Scientist: The target is a bacterial transposase IS200-like domain-containing protein.

Target sequence: MRPKQMRKPDHNYSAPGYYFITLKTAGSRNLFGSYTNGNEILLSRIGQIAVDCWQRNDEVYQTVSNDLHRFMPNHMHALLLLEFGESTRDAGVHLSKVVTSYKGVVTKEIRRLTGNPDMQVWQRNYYERIVTTDRALRNIRSYILYNPLMIELEGKGLR

Starting minibinder sequence: MPEFRSVEELLEFIESIDDPEYRIMLYSFAVVLARAEDDDDLEDLREIMKPDMEEIFSPDRRGPVFRQLARLGRRFRREGWLDADR

In silico complex, binder last:
């Protein structure tokens, strides 16, 4: 179990720890790609932009470290580690800023790519969960890491 | 929508889905649930999967579906599907 950090409520930052998020495309459209015959995702150009932007979180925020992520055709899961900065006074960043800024950058790039200034990329809300136990962290990593390719649809005794 | 009273009923439902994204997602849930070590893991995974389950299933079907997904996952483990994924 991770130590609980207590900060004043009016500071605009998240408590240190792991955060699990799910972001979904507008209308659950398969914007990020499609599955191949081998059940691996083949990223679209839109999907490649979304992945590349996500991977930059470590560069954008000193207090954010990317853990695992997985992009599916119409949504993504990710695990982030948020920490305090190098000084005891550095409270870090709020998760909502990280997610909102990411969504904005991706949308801007996709609107530029497609020439559609009104394109909707993301559902308005997103799912988030602070990960407070080693059990939850292990389960979430298992959930993100599982590769759909590993599922054979042909029944080898499956009934 | 089926009542999902058996793994076979779940399998029939999954195979009836035209969109491979949702078929793959549901099979993936079973595999992840197969890795649960106890009931606490299963309950935690239920909460983790909730946003995705809500997209597919009405409220009255989510419990039954979850139970059959867990049973399907145990079948995968018993039959060696998880070991073959290395």
């Amino acid at each position: 179990m991770r130590p609980k950090q207590m900060r004043k409520p009016d500071h605009n930052y998240s408590a240190p720890g792991y955060y699990f998020i799910t972001l979904k495309t507008a209308g659950s459209r398969n914007l990020f790609g499609s599955y191949t015959n081998g059940n691996e995702i083949l990223l679209s150009r839109i999907g490649q932009i979304a992945v590349d932007c996500w991977q930059r979180n470590d560069e954008v925020y000193q207090t954010v470290s990317n853990d695992l992520h997985r992009f599916m055709p119409n949504h993504m899961h990710a695990l982030l580690l948020l920490e305090f900065g190098e000084s005891t006074r550095d409270a870090g960043v709020h998760l909502s800023k990280v997610v909102t800024s990411y969504k904005g950058v991706v949308t801007k790039e996709i609107r530029r790519l497609t020439g559609n200034p009104d394109m909707q990329v993301w559902q308005r809300n997103y799912y988030e969960r602070i990960v407070t136990t080693d059990r939850a962290l292990r389960n979430i990593r298992s959930y993100i890491l599982y590769n759909p390719l590993m599922i054979e649809l042909e029944g080898k005794g499956l009934r | 929508m089926p009542e999902f009273r058996s793994v076979e009923e779940l399998l029939e439902f999954i195979e009836s889905i035209d969109d491979p994204e949702y078929r793959i997602m549901l099979y993936s849930f079973a595999v992840v649930l197969a890795r649960a070590e106890d009931d606490d893991d299963l309950e935690d995974l239920r909460e983790i999967m909730k946003p995705d389950m809500e997209e597919i299933f009405s409220p009255d079907r989510r419990g039954p579906v979850f139970r059959q997904l867990a049973r399907l996952g145990r079948r995968f483990r018993r039959e060696g599907w998880l070991d073959a994924d290395r």

Colleague: All structures and binding changes here are computational predictions, not observations.

Scientist: What does Phe29→Pro do? The binder's Phe29, in helix 2, rests against target Tyr143.

Colleague: It is expected to hurt. The variant has no reliable placement, probably because proline removes the aromatic contact and strains the helix.

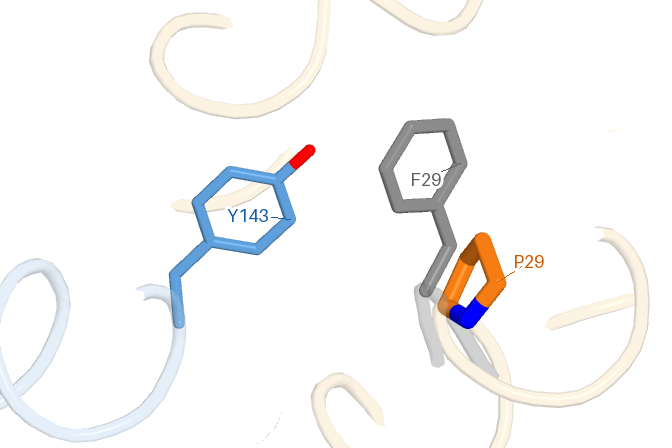
Phe29→Pro beside target Tyr143, with the old side chain gray, the new orange and target residues blue. The close-ups each come from a single predicted structure, whose polar contacts are dashed; the discussion ignores those that don't recur across predictions.

Scientist: And Glu21→Asn/Asp52→Ser/Phe76→Trp? Glu21 in helix 2 touches target Tyr35, Pro73 and Asn74. Asp52 in helix 3 salt-bridges target Lys24 and hydrogen-bonds to His77 and Tyr143. Phe76 in helix 4 meets target Leu158.

Colleague: The calculation favors this variant, which becomes the parent sequence. Asn21 hydrogen-bonds to target Asn30 and Tyr35, Ser52 only grazes target Tyr143, and Trp76 lies against target Leu153. The gains may outweigh the lost polar contacts, but no single mutation can take credit.

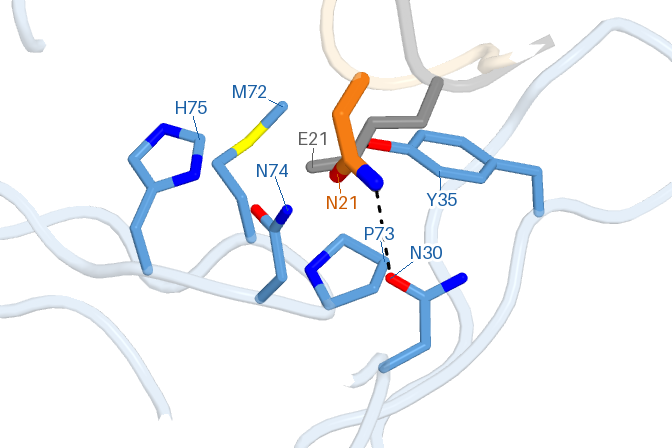
Glu21→Asn near target Asn30, Tyr35, Pro73 and Asn74.

Scientist: What about Leu45→His in helix 3, where leucine contacts target Asn139?

Colleague: That is disfavored. Histidine keeps the contact and adds a hydrogen bond, so the contacts alone don't explain it.

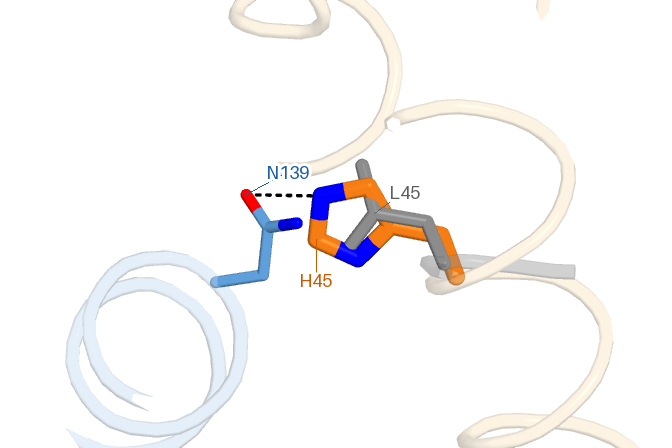
Leu45→His beside target Asn139.

Scientist: Ser28 in helix 2 touches target Pro148. How does Ser28→Pro fare?

Colleague: It is expected to hurt. The binder shifts and Pro28 meets target Tyr146. Lacking a backbone amide hydrogen, proline probably disturbs the helix.

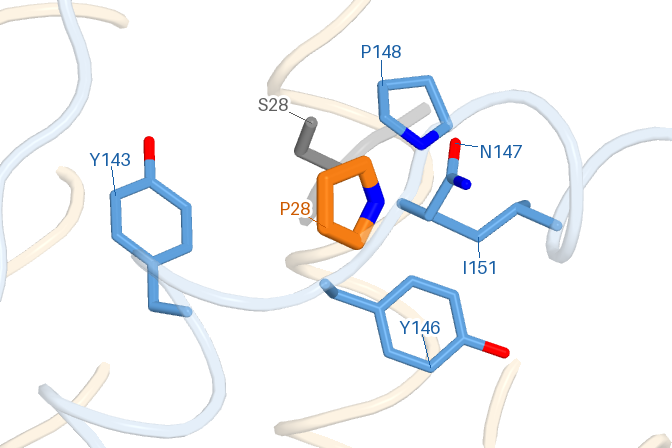
Ser28→Pro near target Tyr146, Asn147 and Pro148.

Scientist: And Asp44→Arg? This helix 3 aspartate salt-bridges target Arg129 and touches Ala136.

Colleague: The calculation strongly disfavors it and finds no dependable binding arrangement. A positive charge facing target Arg129 likely turns attraction into repulsion.

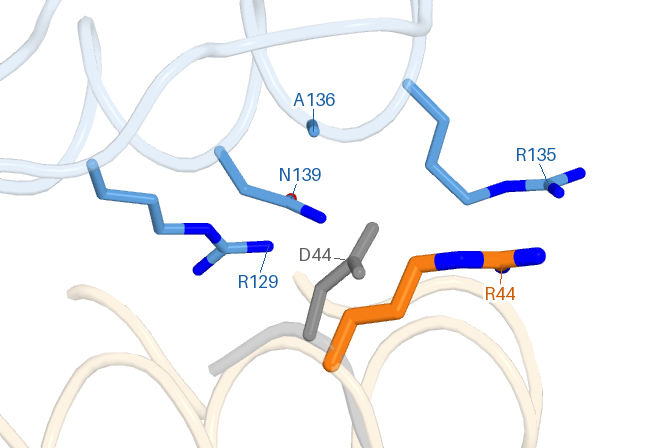
Asp44→Arg overlaid on the parent's pose, near target Arg129 and Ala136.

Scientist: Ile48, also in helix 3, nestles against target Asn139, Ile140 and Tyr143. What of Ile48→Lys?

Colleague: It is expected to hurt badly. The binder's placement becomes uncertain, plausibly because burying a charge in this largely nonpolar patch is costly.

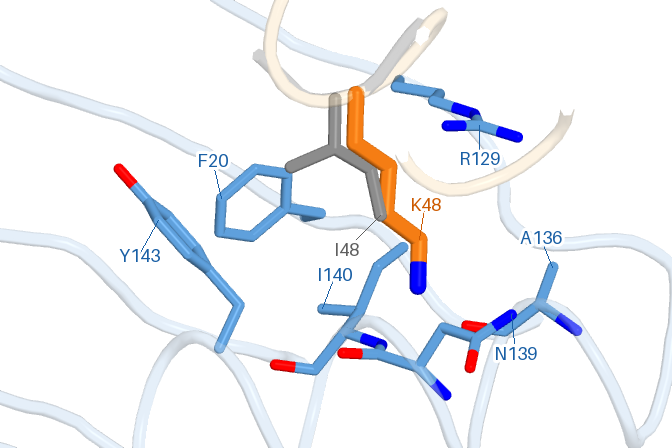
Ile48→Lys overlaid on the parent's pose, near target Asn139, Ile140 and Tyr143.

Scientist: And Ile48→Tyr, starting from those same contacts?

Colleague: That is also strongly disfavored. Tyrosine reaches target Phe20, Arg129 and Ile140, but the binder moves and its Asn21 loses the hydrogen bond to target Tyr35. The ring may be too bulky here.

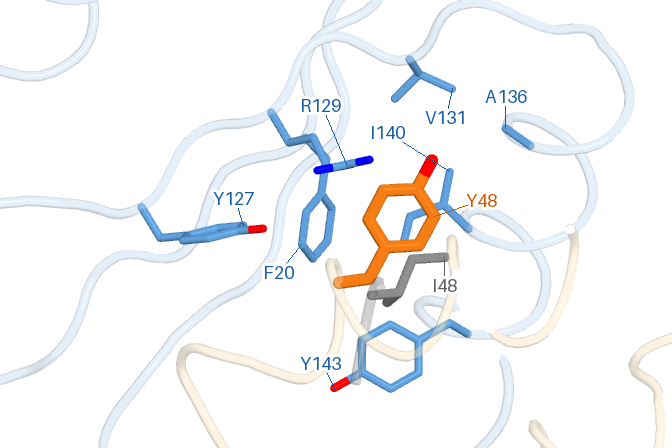
Ile48→Tyr among target Phe20, Arg129, Ile140 and Tyr143.

Scientist: What happens with Asp38→Ala? This loop aspartate forms a salt bridge with target Arg135.

Colleague: It is expected to hurt. Alanine makes no lasting contact, and binder Asp41 loses its hydrogen bond to target Asn139. The charge pair probably steadies this region.

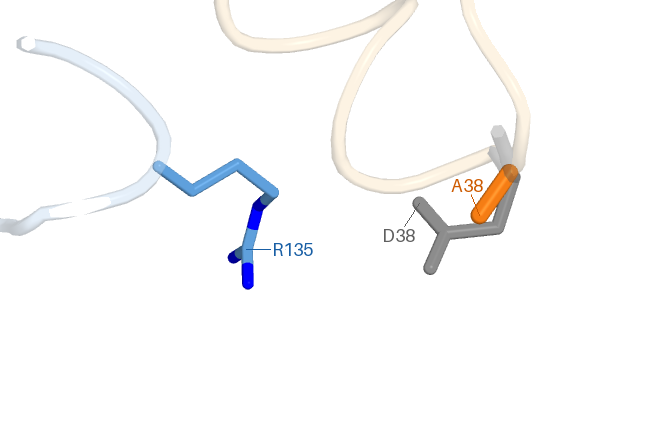
Asp38→Ala beside target Arg135.

Scientist: How about Pro20→Leu/Asp40→Tyr/Arg86→Tyr? Pro20 in helix 2 touches target Tyr35, Asp40 in helix 3 meets target Arg135, and terminal Arg86 brushes target Leu145 and Tyr146.

Colleague: The combination is heavily disfavored, and no trustworthy complex emerges. Removing an acid near target Arg135 may contribute, but the mutations' effects can't be separated.

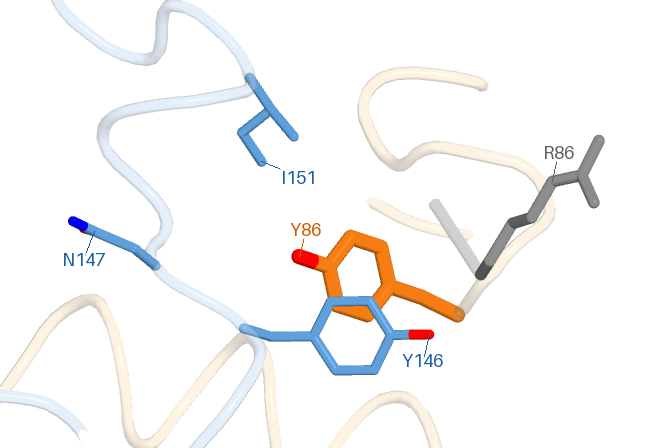
Arg86→Tyr overlaid on the parent's pose, near target Tyr146, Asn147 and Ile151.

Scientist: And Trp81→Ser, where the loop tryptophan leans on target Lys156?

Colleague: It is expected to help, and joins the parent sequence. Serine merely skims target Glu154, so new contacts don't account for the gain.

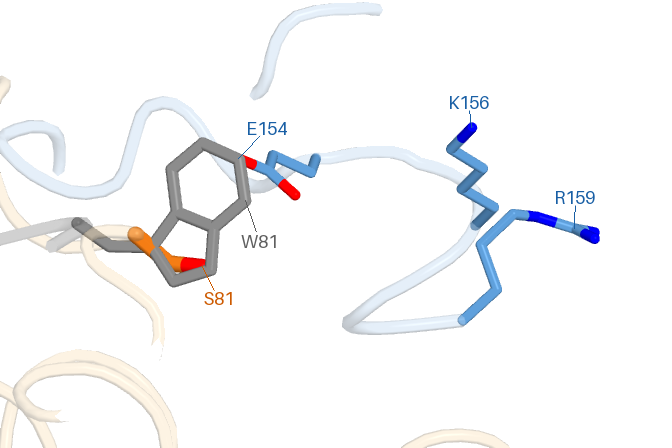
Trp81→Ser near target Glu154, Lys156 and Arg159.

Scientist: Binder Asn21 hydrogen-bonds to target Asn30 and Tyr35 and touches Asn74. What does Asn21→Ser do?

Colleague: The calculation disfavors it. Serine still touches target Tyr35, but both hydrogen bonds disappear and the binder shifts. It is probably too short to replace the amide.

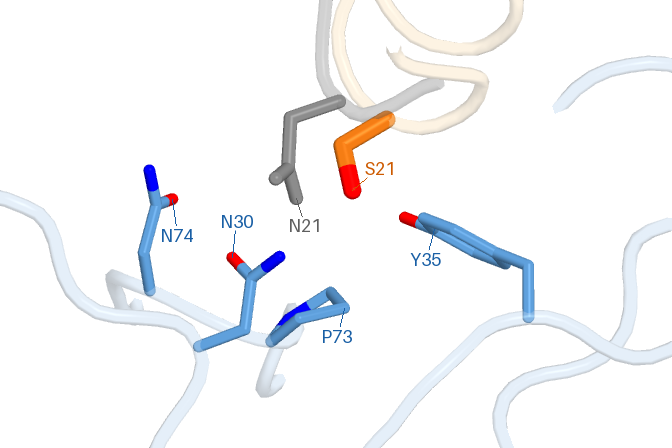
Asn21→Ser near target Asn30, Tyr35 and Asn74.

Scientist: What about Asp44→Glu? The aspartate now pairs with target Arg129, touches Ala136 and hydrogen-bonds to Asn139.

Colleague: This is favored and enters the parent sequence. Glutamate keeps the salt bridge and rests against target Ala136 and Asn139, without the hydrogen bond. Its extra length may position the charge more comfortably.

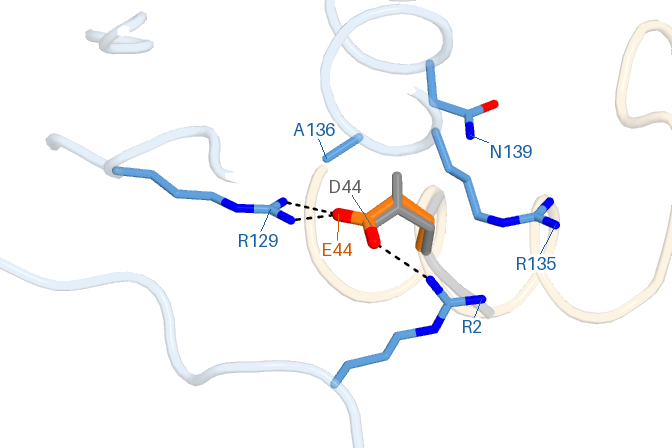
Asp44→Glu near target Arg129, Ala136 and Asn139.

Scientist: And Tyr27→Trp in helix 2, where tyrosine just brushes target Leu153?

Colleague: It is expected to hurt. Tryptophan reaches target Arg159, but binder Asp40 loses a salt bridge with target Arg135, which may cost more than the new contact provides.

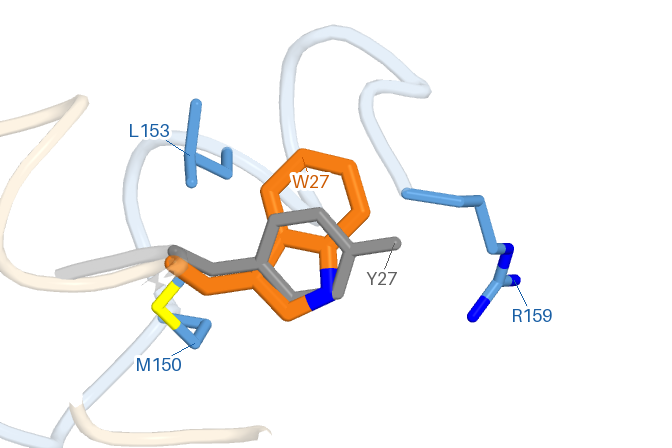
Tyr27→Trp near target Met150, Leu153 and Arg159.

Scientist: How does Ser28→Thr/Asp39→Glu/Glu44→Asp fare? Ser28 now touches target Asn147, Asp39 in helix 3 has no stable partner, and Glu44 engages target Arg129, Ala136 and Asn139.

Colleague: The variant is disfavored. Thr28 makes only glancing contacts, Glu39 stays unengaged, and Asp44 keeps the salt bridge. Binder Asp40 loses its bridge to target Arg135, and binder Met49 leaves target Tyr143. Undoing the favored glutamate plausibly contributes, though the other mutations may too.

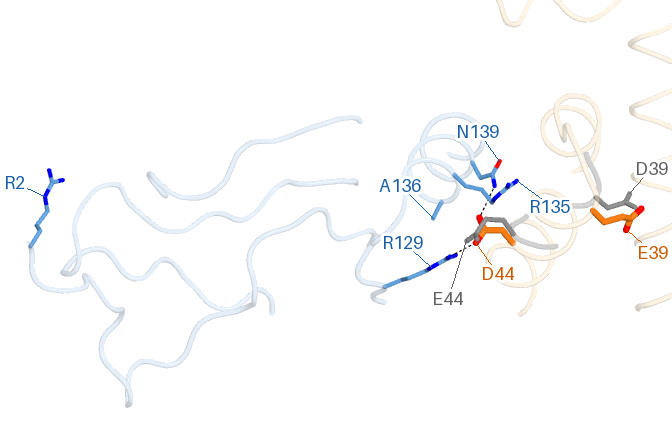
Glu44→Asp and Asp39→Glu with target Arg129, Arg135 and Asn139.

Scientist: What of Phe29→Ile, replacing the ring that lies against target Tyr143?

Colleague: It is expected to hurt considerably. Isoleucine scarcely reaches that tyrosine, and the binder shifts. Together with the proline variant, this suggests the aromatic ring itself matters.

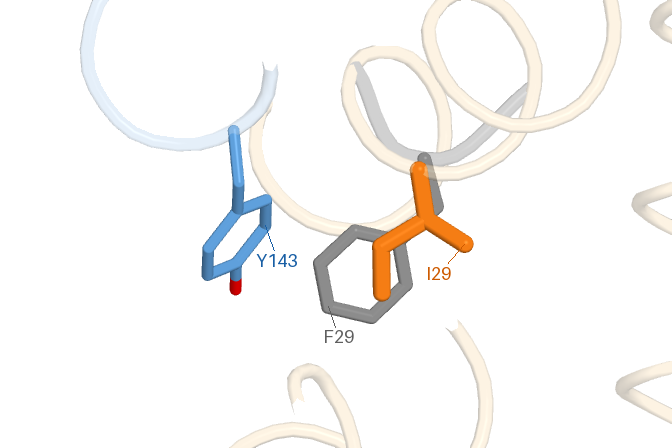
Phe29→Ile beside target Tyr143.

Scientist: And Glu15→Gln in helix 1, where glutamate lies against target Arg159?

Colleague: It is predicted to be about neutral, so the parent sequence stays. Glutamine only grazes target Gly157 and Leu158, while contacts appear elsewhere. The charge here seems dispensable.

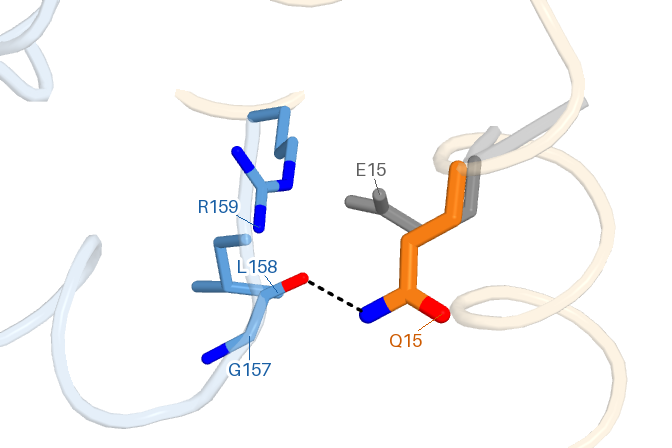
Glu15→Gln near target Gly157, Leu158 and Arg159.

Scientist: Which design comes out best overall?

Colleague: The one carrying Glu21→Asn/Asp44→Glu/Asp52→Ser/Phe76→Trp/Trp81→Ser. It is strongly favored over the start, and its interface is confidently predicted.

Final sequence: MPEFRSVEELLEFIESIDDPNYRIMLYSFAVVLARAEDDDDLEELREIMKPSMEEIFSPDRRGPVFRQLARLGRRWRREGSLDADR

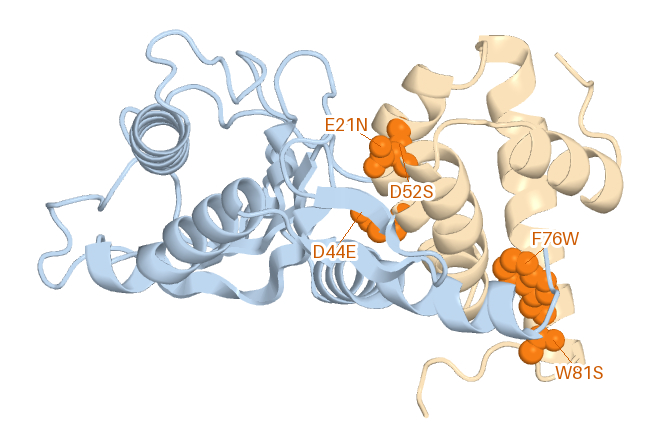
The final complex, with the target pale blue, the binder pale orange and side chains that differ from the start as orange spheres.

Scientist: So what does this target want from a binder?

Colleague: The predictions favor acids facing its arginines: binder Asp38, Asp40 and Asp41 around target Arg135, and glutamate over aspartate at binder position 44, opposite target Arg129.

Beside these, they favor closely fitted hydrophobic side chains: aromatic Phe29 against target Tyr143, Ile48 against target Ile140 and Tyr143, and Leu45 alongside target Asn139. Elsewhere, asparagine at binder position 21 supplies a hydrogen bond to target Asn30, and serine is preferred to tryptophan at 81. Binder Trp76 covers target Leu153 and Leu158, though neither it nor binder Ser52 is assessed alone.

The predictions argue against proline at binder positions 28 and 29, a positive charge at 44, lysine or tyrosine at 48, and losing the acid at 38. An added contact, as with binder His45 or Trp27, is not enough to make a variant favored.